# Sequential redesign of a helical minibinder against butyrate kinase

## Target, parent sequence and site

The target was butyrate kinase from Clostridia, an enzyme that interconverts butyrate and butyryl phosphate; the chain modelled may be a single domain of it. The binder was an 80-residue helical minibinder.

Target sequence: MKILVMNCGSSSLKYQLLDMENNKVLAKGLAERIGISDSLLTHQAEGKEKVKIQRDMKITEAIQLVWKFSG

Starting binder sequence: MSLRERVRRASDDLEYLLSQYYKNPSDHRYYRREVRRMIRRFRRLLREARRQGRRQLQLMARSLINAAQAVLREVEEEMQ

In silico complex, binder last:
Amino acid sequence: MKILVMNCGSSSLKYQLLDMENNKVLAKGLAERIGISDSLLTHQAEGKEKVKIQRDMKITEAIQLVWKFSG
Amino acid sequence: MSLRERVRRASDDLEYLLSQYYKNPSDHRYYRREVRRMIRRFRRLLREARRQGRRQLQLMARSLINAAQAVLREVEEEMQ
């Protein structure tokens, strides 16, 4: 079973997509300065290039991006 | 429906709610109510997962609660 674990702070969102059957991290990421100018979301899936999205974003937008990358 | 399926559907429902949120920003009171309702639902799922000793489902439910609480905070800030 794959589990998306998110930890939302006041201006940050840290997450991991976990494969609990194999004890592997399939993807992870961090969104910073959420709700402030120049927010940055960095996402890395196992074996893939790091993806960076830099733009002003609110927490709901950051969460939606995380689901898109984890889907 | 199994507890696993109920937790996954809960996650899908929150995702769907967020996808609709930015289409109608004037409906903040509606979204606040719906997010609050989802948090109550997720807390019930967490209690069930704890009762059944289902640690992975507990982790999923806790994550959903944390995300929904962050969404609620944002909605309430936009209403002020």
């Amino acid at each position: 079973m794959k589990i998306l674990v998110m930890n939302c702070g006041s201006s940050s969102l840290k997450y991991q997509l976990l494969d609990m059957e194999n004890n592997k991290v399939l993807a992870k990421g961090l969104a910073e300065r959420i709700g402030i100018s120049d927010s940055l979301l960095t996402h890395q899936a196992e074996g893939k290039e790091k993806v960076k999205i830099q733009r002003d974003m609110k927490i709901t937008e950051a969460i939606q991006l995380v689901w898109k990358f984890s889907g | 429906m199994s507890l696993r399926e109920r937790v996954r559907r809960a996650s899908d429902d929150l995702e769907y709610l967020l996808s609709q949120y930015y289409k109608n920003p004037s409906d903040h009171r509606y979204y606040r109510r719906e997010v609050r309702r989802m948090i109550r639902r997720f807390r019930r799922l967490l209690r069930e997962a704890r009762r059944q000793g289902r640690r992975q489902l507990q982790l999923m439910a806790r994550s959903l609660i944390n995300a929904a609480q962050a969404v609620l905070r944002e909605v309430e800030e936009e209403m002020q």

All structures and binding outcomes below were computed, not measured, and should not be taken as experimental results.

The site on the target combined two surfaces. One was a strand running from Lys2 to Cys8, with Met1, Gly9 and Met20 in loops nearby. The other was a helix presenting Ile59, Thr60, Glu61, Ile63, Gln64 and Trp67, with Lys58 just before it. The binder met this site with its first and third helices. In the starting model, helix 1 placed Leu14, Glu15 and Leu18 against the target's Trp67, while Arg4 lay against Met1. Helix 3 ran along the strand, where the side chains of Ser63 and Asn66 hydrogen-bonded to the target's backbone. Near its end, Glu74 bonded to Ile59 and Thr60, and Glu78 formed a salt bridge with Lys58.

Each design below carried one mutation and was compared with the parent sequence, meaning the best design up to that point.

## 1. Arg4 to Tyr

Arg4 to Tyr in the binder was predicted to strengthen binding to the target, and the mutation was carried into the parent sequence. Residue 4 lies near the start of helix 1. Arginine had rested against the target's Met1, and tyrosine did the same. The benefit may have come from removing a positive charge beside the target's Lys2, which is also positive. Contacts elsewhere shifted in both directions: the binder's Tyr22 reached Glu61 and Ser63 reached Val5, while Leu18 lost Ile63, and Val71 and Glu74 no longer packed against Thr60.

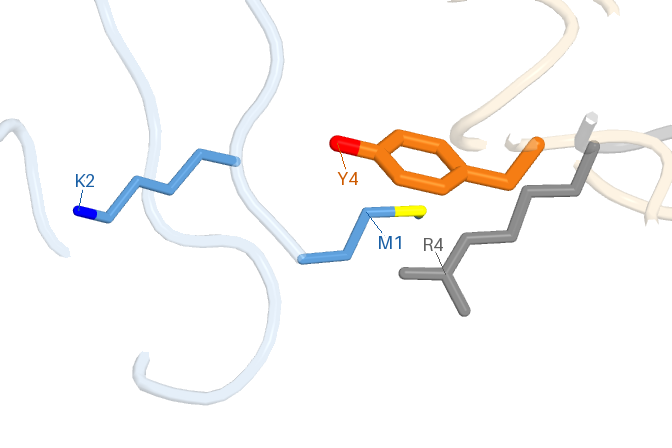
Close-up of Arg4 to Tyr, with the old side chain in gray, the new one in orange, and the target's Met1 and Lys2 in blue. The close-ups each come from a single predicted structure, whose polar contacts are dashed; some don't hold up in repeat predictions, and the text doesn't count them.

## 2. Tyr22 to Ile

Once Tyr22 to Ile was in the sequence, predicted affinity was higher, and isoleucine was kept in the parent sequence. Residue 22 sits on helix 1, facing the target's helix. Tyrosine had packed against Thr60 and Glu61; isoleucine held both and added Gln64. The compact aliphatic side chain probably suited this mixed surface better than the larger aromatic ring. Three contacts missing from the parent model also returned: the binder's Leu18 with Ile63, and Val71 and Glu74 with Thr60.

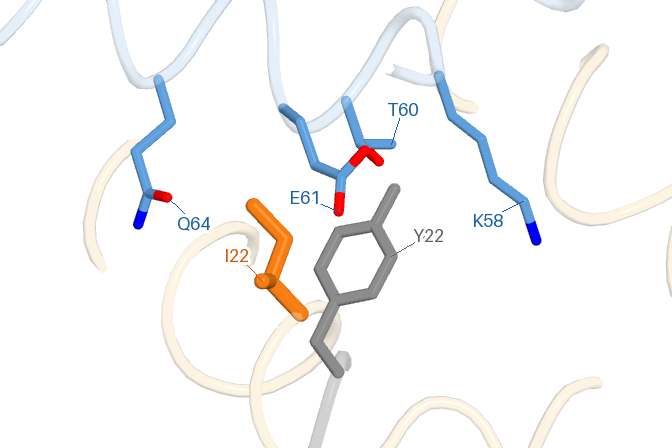
Close-up of Tyr22 to Ile, showing the target's Lys58, Thr60, Glu61 and Gln64.

## 3. Tyr4 to Glu

Judged against the parent sequence, the Tyr4 to Glu variant's modelled hold on the target was neither firmer nor looser, so tyrosine stayed. This design returned to the first position mutated, near the start of helix 1. Glutamate replaced an aromatic side chain with a negatively charged one, yet it still packed against the target's Met1. An aromatic ring therefore did not seem essential here. Tyrosine and glutamate have in common that neither carries arginine's positive charge, which fits the idea that this charge was the poorer feature beside Lys2.

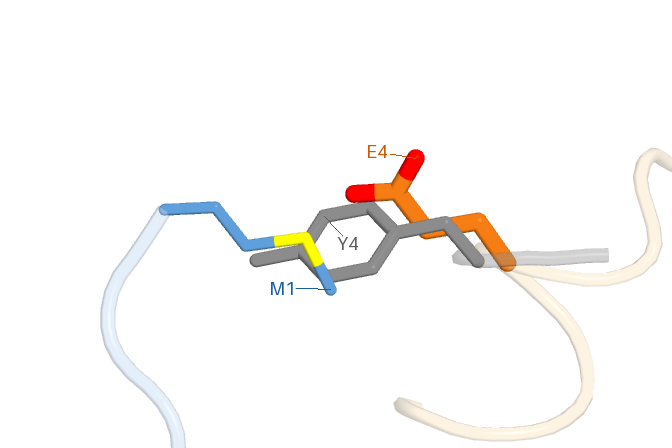
Close-up of Tyr4 to Glu, showing the target's Met1.

## 4. Glu15 to Lys

Versus the parent sequence, the Glu15 to Lys variant was probably an equally good binder, according to the model, and the parent was left unchanged. Residue 15 lies on helix 1 against the target's Trp67. The mutation reversed the side chain's charge, but lysine packed on the same tryptophan as glutamate had. Both side chains have a flexible hydrocarbon portion that can lie against an aromatic surface, which may be why the sign of the charge mattered so little.

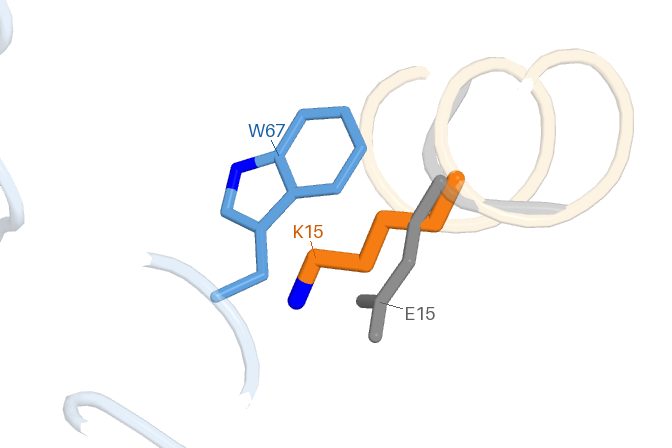
Close-up of Glu15 to Lys, showing the target's Trp67.

## 5. Arg73 to Leu

In the presence of Arg73 to Leu, predicted binding to the target appeared unaffected, and arginine was retained. Residue 73 is on helix 3, at the margin of the interface. Arginine had only grazed the target's Cys8 and Gly9, and leucine made no lasting contact at all. With so little at stake, a neutral result was unsurprising. Elsewhere, the side chain of the binder's Tyr4 gained a hydrogen bond to the backbone of Lys2, while Gln56 lost its packing on Met1 and Ile3.

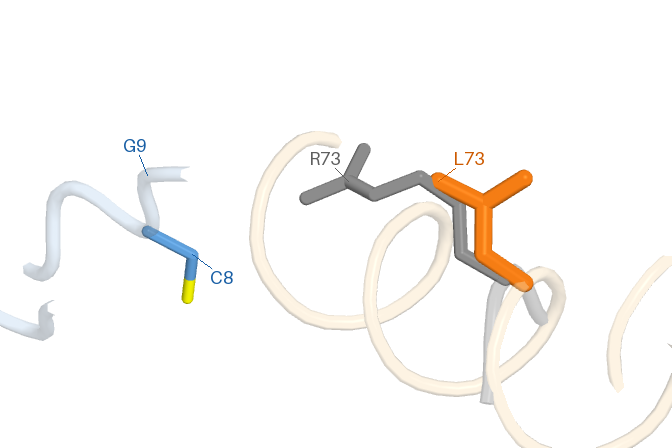
Close-up of Arg73 to Leu, showing the target's Cys8 and Gly9.

## 6. Ala67 to Met

It was through Ala67 to Met that this binder was modified, and its predicted affinity for the target fell; the mutation was not carried forward. Residue 67 lies on helix 3, between the target's strand and helix. Alanine had touched Met6, Cys8 and Ile63 only lightly. Methionine packed more fully, against Met6, Ile63 and Trp67. The contact list alone would suggest a gain, so it does not explain the decline. One possibility is that a side chain this long was too bulky for the space.

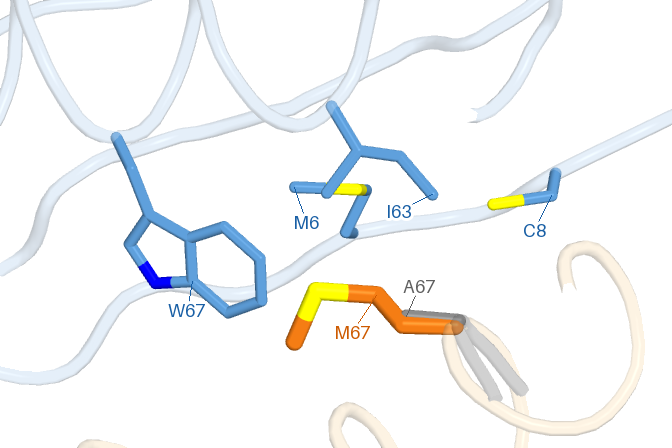
Close-up of Ala67 to Met, showing the target's Met6, Cys8, Ile63 and Trp67.

## 7. Ile22 to Leu

Ile22 to Leu in the binder was predicted to leave binding to the target as it was, and isoleucine remained in the parent sequence. On helix 1, leucine packed against the same three target residues as isoleucine: Thr60, Glu61 and Gln64. The two side chains are equal in size and equally nonpolar, differing only in where they branch. The position seemed to favor a medium-sized aliphatic group without distinguishing between these two shapes.

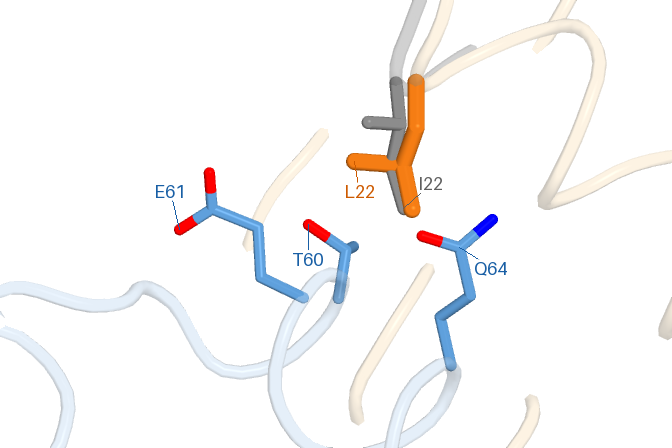
Close-up of Ile22 to Leu, showing the target's Thr60, Glu61 and Gln64.

## 8. Val71 to Thr

Once Val71 to Thr was in the sequence, predicted affinity was essentially unchanged, and valine was kept. Residue 71 faces the target's Thr60 from helix 3. Threonine, close to valine in size but carrying a hydroxyl group, packed against the same residue without forming a hydrogen bond to it. The similar size probably accounts for the similar result. The binder's Asn66 also gained packing on Asn7, with no visible benefit to the prediction.

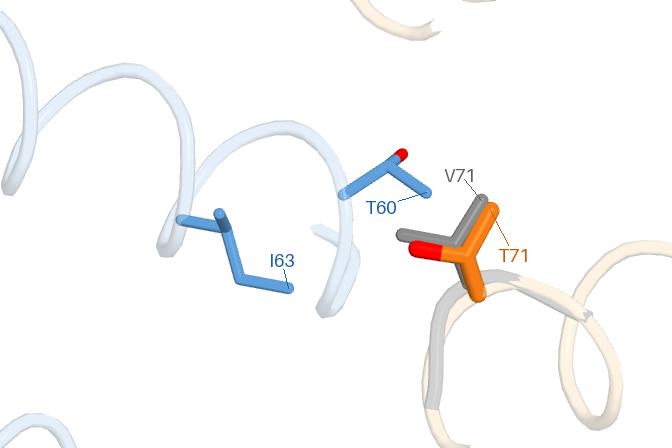
Close-up of Val71 to Thr, showing the target's Thr60 and Ile63.

## 9. Ser11 to Glu

Judged against the parent sequence, the Ser11 to Glu variant's predicted hold on the target was firmer, and glutamate entered the parent sequence. Residue 11 is on helix 1, near the target's Trp67. Serine had merely brushed that tryptophan; glutamate packed against it and formed a hydrogen bond with it. The longer, polar side chain could probably reach a partner that serine could not. The side chain of the binder's Tyr4 also bonded to the backbone of Lys2. Against these gains, Gln56 lost its packing on Ile3, and Ser63 lost its hydrogen bond to the backbone of Leu4.

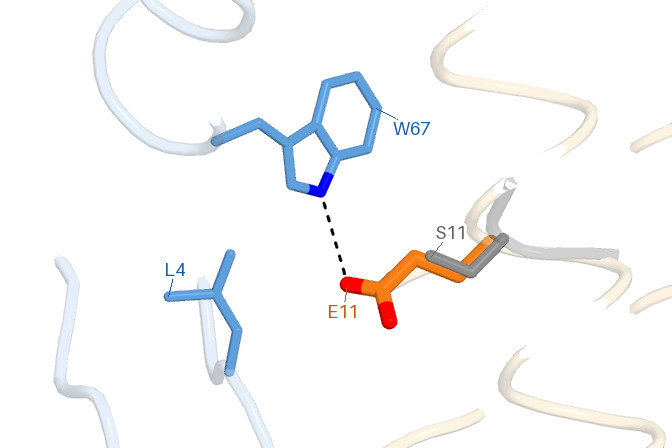
Close-up of Ser11 to Glu, showing the target's Leu4 and Trp67.

## 10. Asn66 to Trp

Versus the parent sequence, the Asn66 to Trp variant was probably the weaker binder, according to the model, and asparagine was retained. Residue 66 lies on helix 3 beside the end of the target's strand. The asparagine side chain had packed on Cys8 and hydrogen-bonded to its backbone. Tryptophan gave up both interactions and packed on Met6 and Asn7 instead. Losing that polar link to the strand is a likely reason for the decline. New packing by the binder's Leu18 on Gln64 and by Ser63 on Met6 did not make up for it.

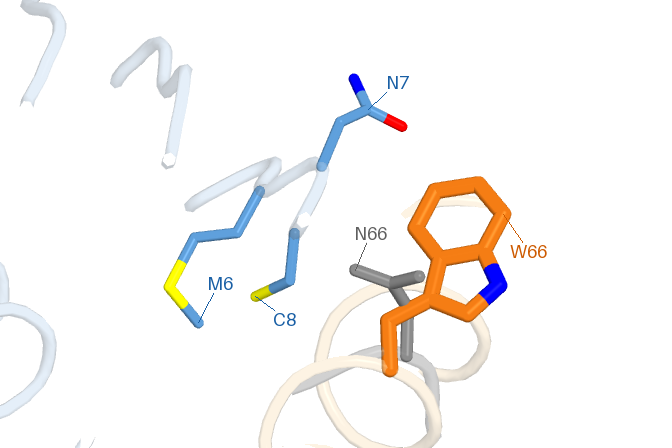
Close-up of Asn66 to Trp, showing the target's Met6, Asn7 and Cys8.

## 11. Leu18 to Val

In the presence of Leu18 to Val, predicted binding to the target appeared unaffected, and leucine stayed in place. Residue 18 sits on helix 1 against the target's helix. Leucine had packed on Thr60, Ile63 and Trp67; the shorter valine kept Thr60 and Trp67 but lost Ile63. Both side chains are nonpolar, and the contacts that survived may have been enough to preserve the predicted affinity.

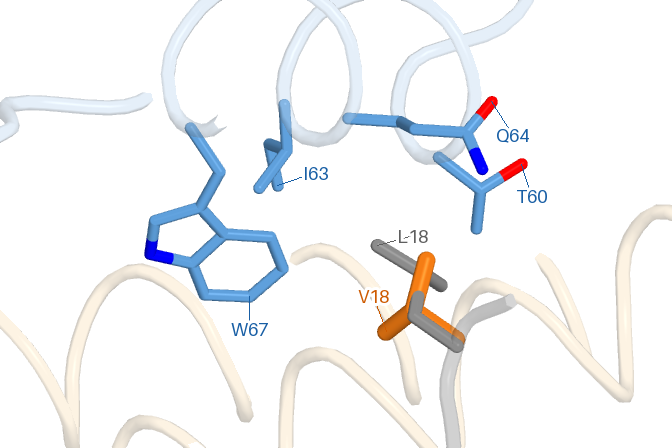
Close-up of Leu18 to Val, showing the target's Thr60, Ile63, Gln64 and Trp67.

## 12. Gln56 to His

It was through Gln56 to His that this binder was modified, and its predicted affinity for the target held steady; glutamine was kept. Residue 56 is near the start of helix 3, beside two of the target's loops. Histidine packed on Met1 and Met20, just as glutamine had. Exchanging one polar side chain for another of moderate size apparently preserved what this position offered.

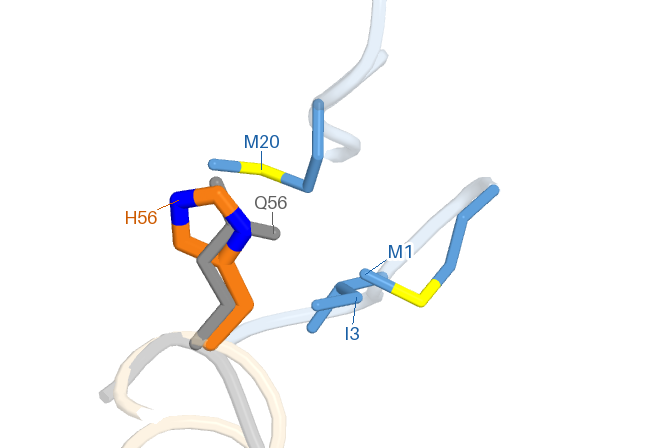
Close-up of Gln56 to His, showing the target's Met1, Ile3 and Met20.

## 13. Glu74 to Asn

Glu74 to Asn in the binder was predicted to leave binding to the target about as it was, and glutamate remained. Near the end of helix 3, the glutamate side chain had hydrogen-bonded to the backbone of Ile59 and Thr60 and to Thr60's own side chain, while also packing on Lys58. Asparagine, shorter and uncharged, kept only the packing on Ile59 and Thr60. The binder's Leu18 gained contact with Gln64, but the contacts do not show why losing so many hydrogen bonds carried no predicted cost.

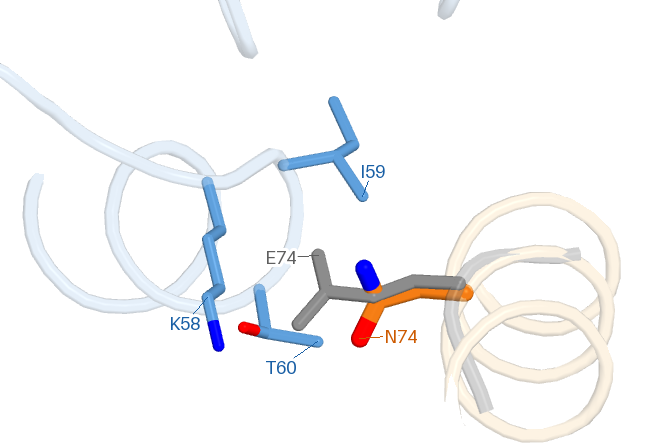
Close-up of Glu74 to Asn, showing the target's Lys58, Ile59 and Thr60.

## 14. Ala67 to Val

Once Ala67 to Val was in the sequence, predicted affinity was much the same, and alanine was kept. This design revisited the helix 3 position between the target's strand and helix. Valine packed on Met6, Ile63 and Trp67, the same three residues that methionine had reached, but without methionine's predicted penalty. Its smaller size may explain the difference. The binder's Tyr4 also packed on Met20, and the Gln56 side chain hydrogen-bonded to Asn23 and to the backbone of Met20, yet none of this raised the prediction.

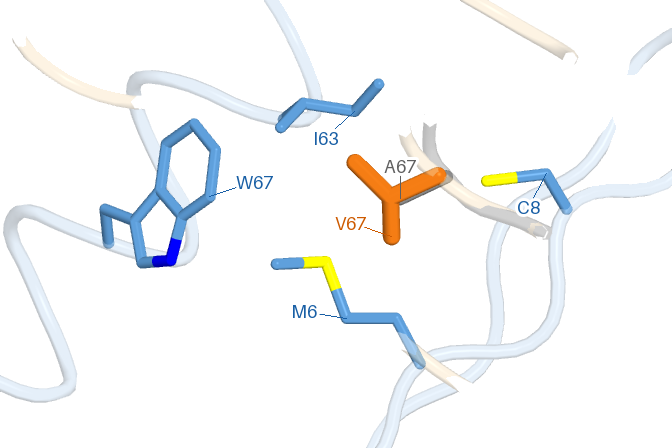
Close-up of Ala67 to Val, showing the target's Met6, Cys8, Ile63 and Trp67.

## 15. Ser19 to Ala

Judged against the parent sequence, the Ser19 to Ala variant's modelled hold on the target was neither firmer nor looser, and serine was retained. Residue 19, on helix 1, lies at the fringe of the site. Serine had only skimmed the target's Gln64, and alanine did likewise. Serine's hydroxyl group had made no hydrogen bond to the target, so its removal probably cost nothing.

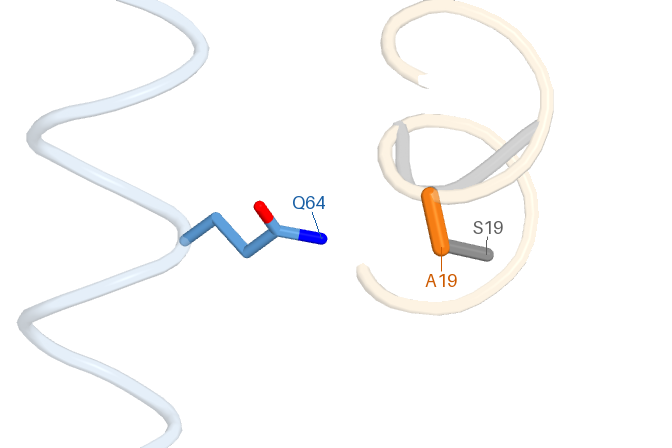
Close-up of Ser19 to Ala, showing the target's Gln64.

## 16. Glu11 to Asp

Versus the parent sequence, the Glu11 to Asp variant was probably a far weaker binder, according to the model, and glutamate was kept. Aspartate has the same charge as glutamate but is one carbon shorter. On helix 1, it lost both the hydrogen bond to the target's Trp67 and the packing against it, leaving only a faint touch. The shorter reach is a plausible cause. It does not clearly account for the size of the drop, since serine had also touched Trp67 only lightly at this position without so severe a deficit. The binder's Tyr4 also lost its bond to the Lys2 backbone, while Leu18, Gln56 and Asn66 gained packing on Gln64, Ile3 and Asn7 respectively.

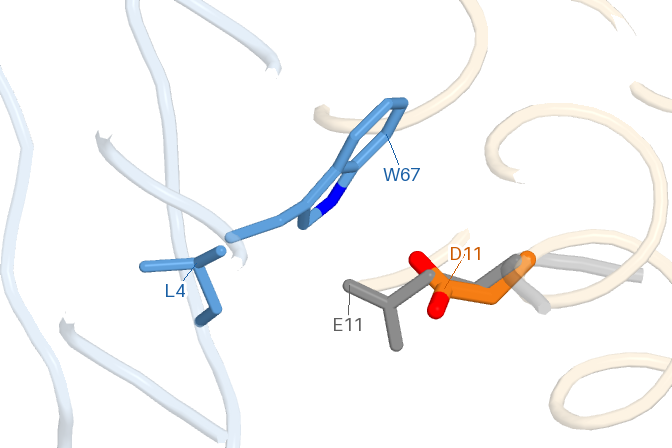
Close-up of Glu11 to Asp, showing the target's Leu4 and Trp67.

## The final design

The best design carried three mutations relative to the start: Arg4 to Tyr, Ser11 to Glu and Tyr22 to Ile. Its predicted binding was far better than that of the starting sequence, and the model was confident of the interface.

Final binder sequence: MSLYERVRRAEDDLEYLLSQYIKNPSDHRYYRREVRRMIRRFRRLLREARRQGRRQLQLMARSLINAAQAVLREVEEEMQ

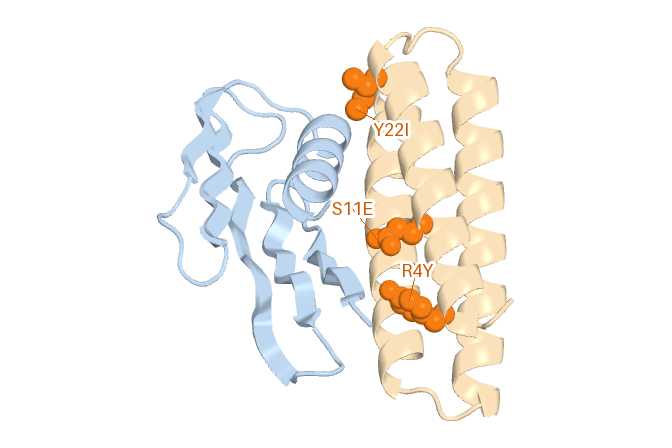
The whole final complex, with the target in pale blue, the binder in pale orange, and the side chains that differ from the start shown as orange spheres.

## What this target wants from a binder

The predictions favored a binder that lays one helix against the target's Trp67 and Thr60 and another along its strand. The clearest single preference was at position 11, where glutamate both packed on Trp67 and hydrogen-bonded to it. Serine and aspartate did neither and were predicted to be weaker, so reach appeared to matter as well as polarity.

At position 22, facing Thr60, Glu61 and Gln64, a medium-sized aliphatic side chain was favored over tyrosine, with isoleucine and leucine equivalent. At position 4, beside Met1 and Lys2, tyrosine was favored over arginine and glutamate matched tyrosine, which suggests avoiding a positive charge there. At position 66, asparagine's hydrogen bond to the Cys8 backbone appeared worth protecting from a bulky aromatic replacement. Position 67 accepted alanine or valine, but methionine was predicted to be harmful even though it made more contacts.

Other positions were more forgiving of the changes tried. Positions 15, 18, 56 and 71 kept most or all of their packing after substitution, and positions 19 and 73 hardly touched the target to begin with. Position 74 tolerated the loss of several hydrogen bonds for reasons the model did not reveal. Leu14, Met60, Ser63, Ala70 and Glu78 also lined the final interface but were never varied, so their individual importance remains open. Overall, the predictions favored side chains matched to their immediate surroundings over those that simply added contacts.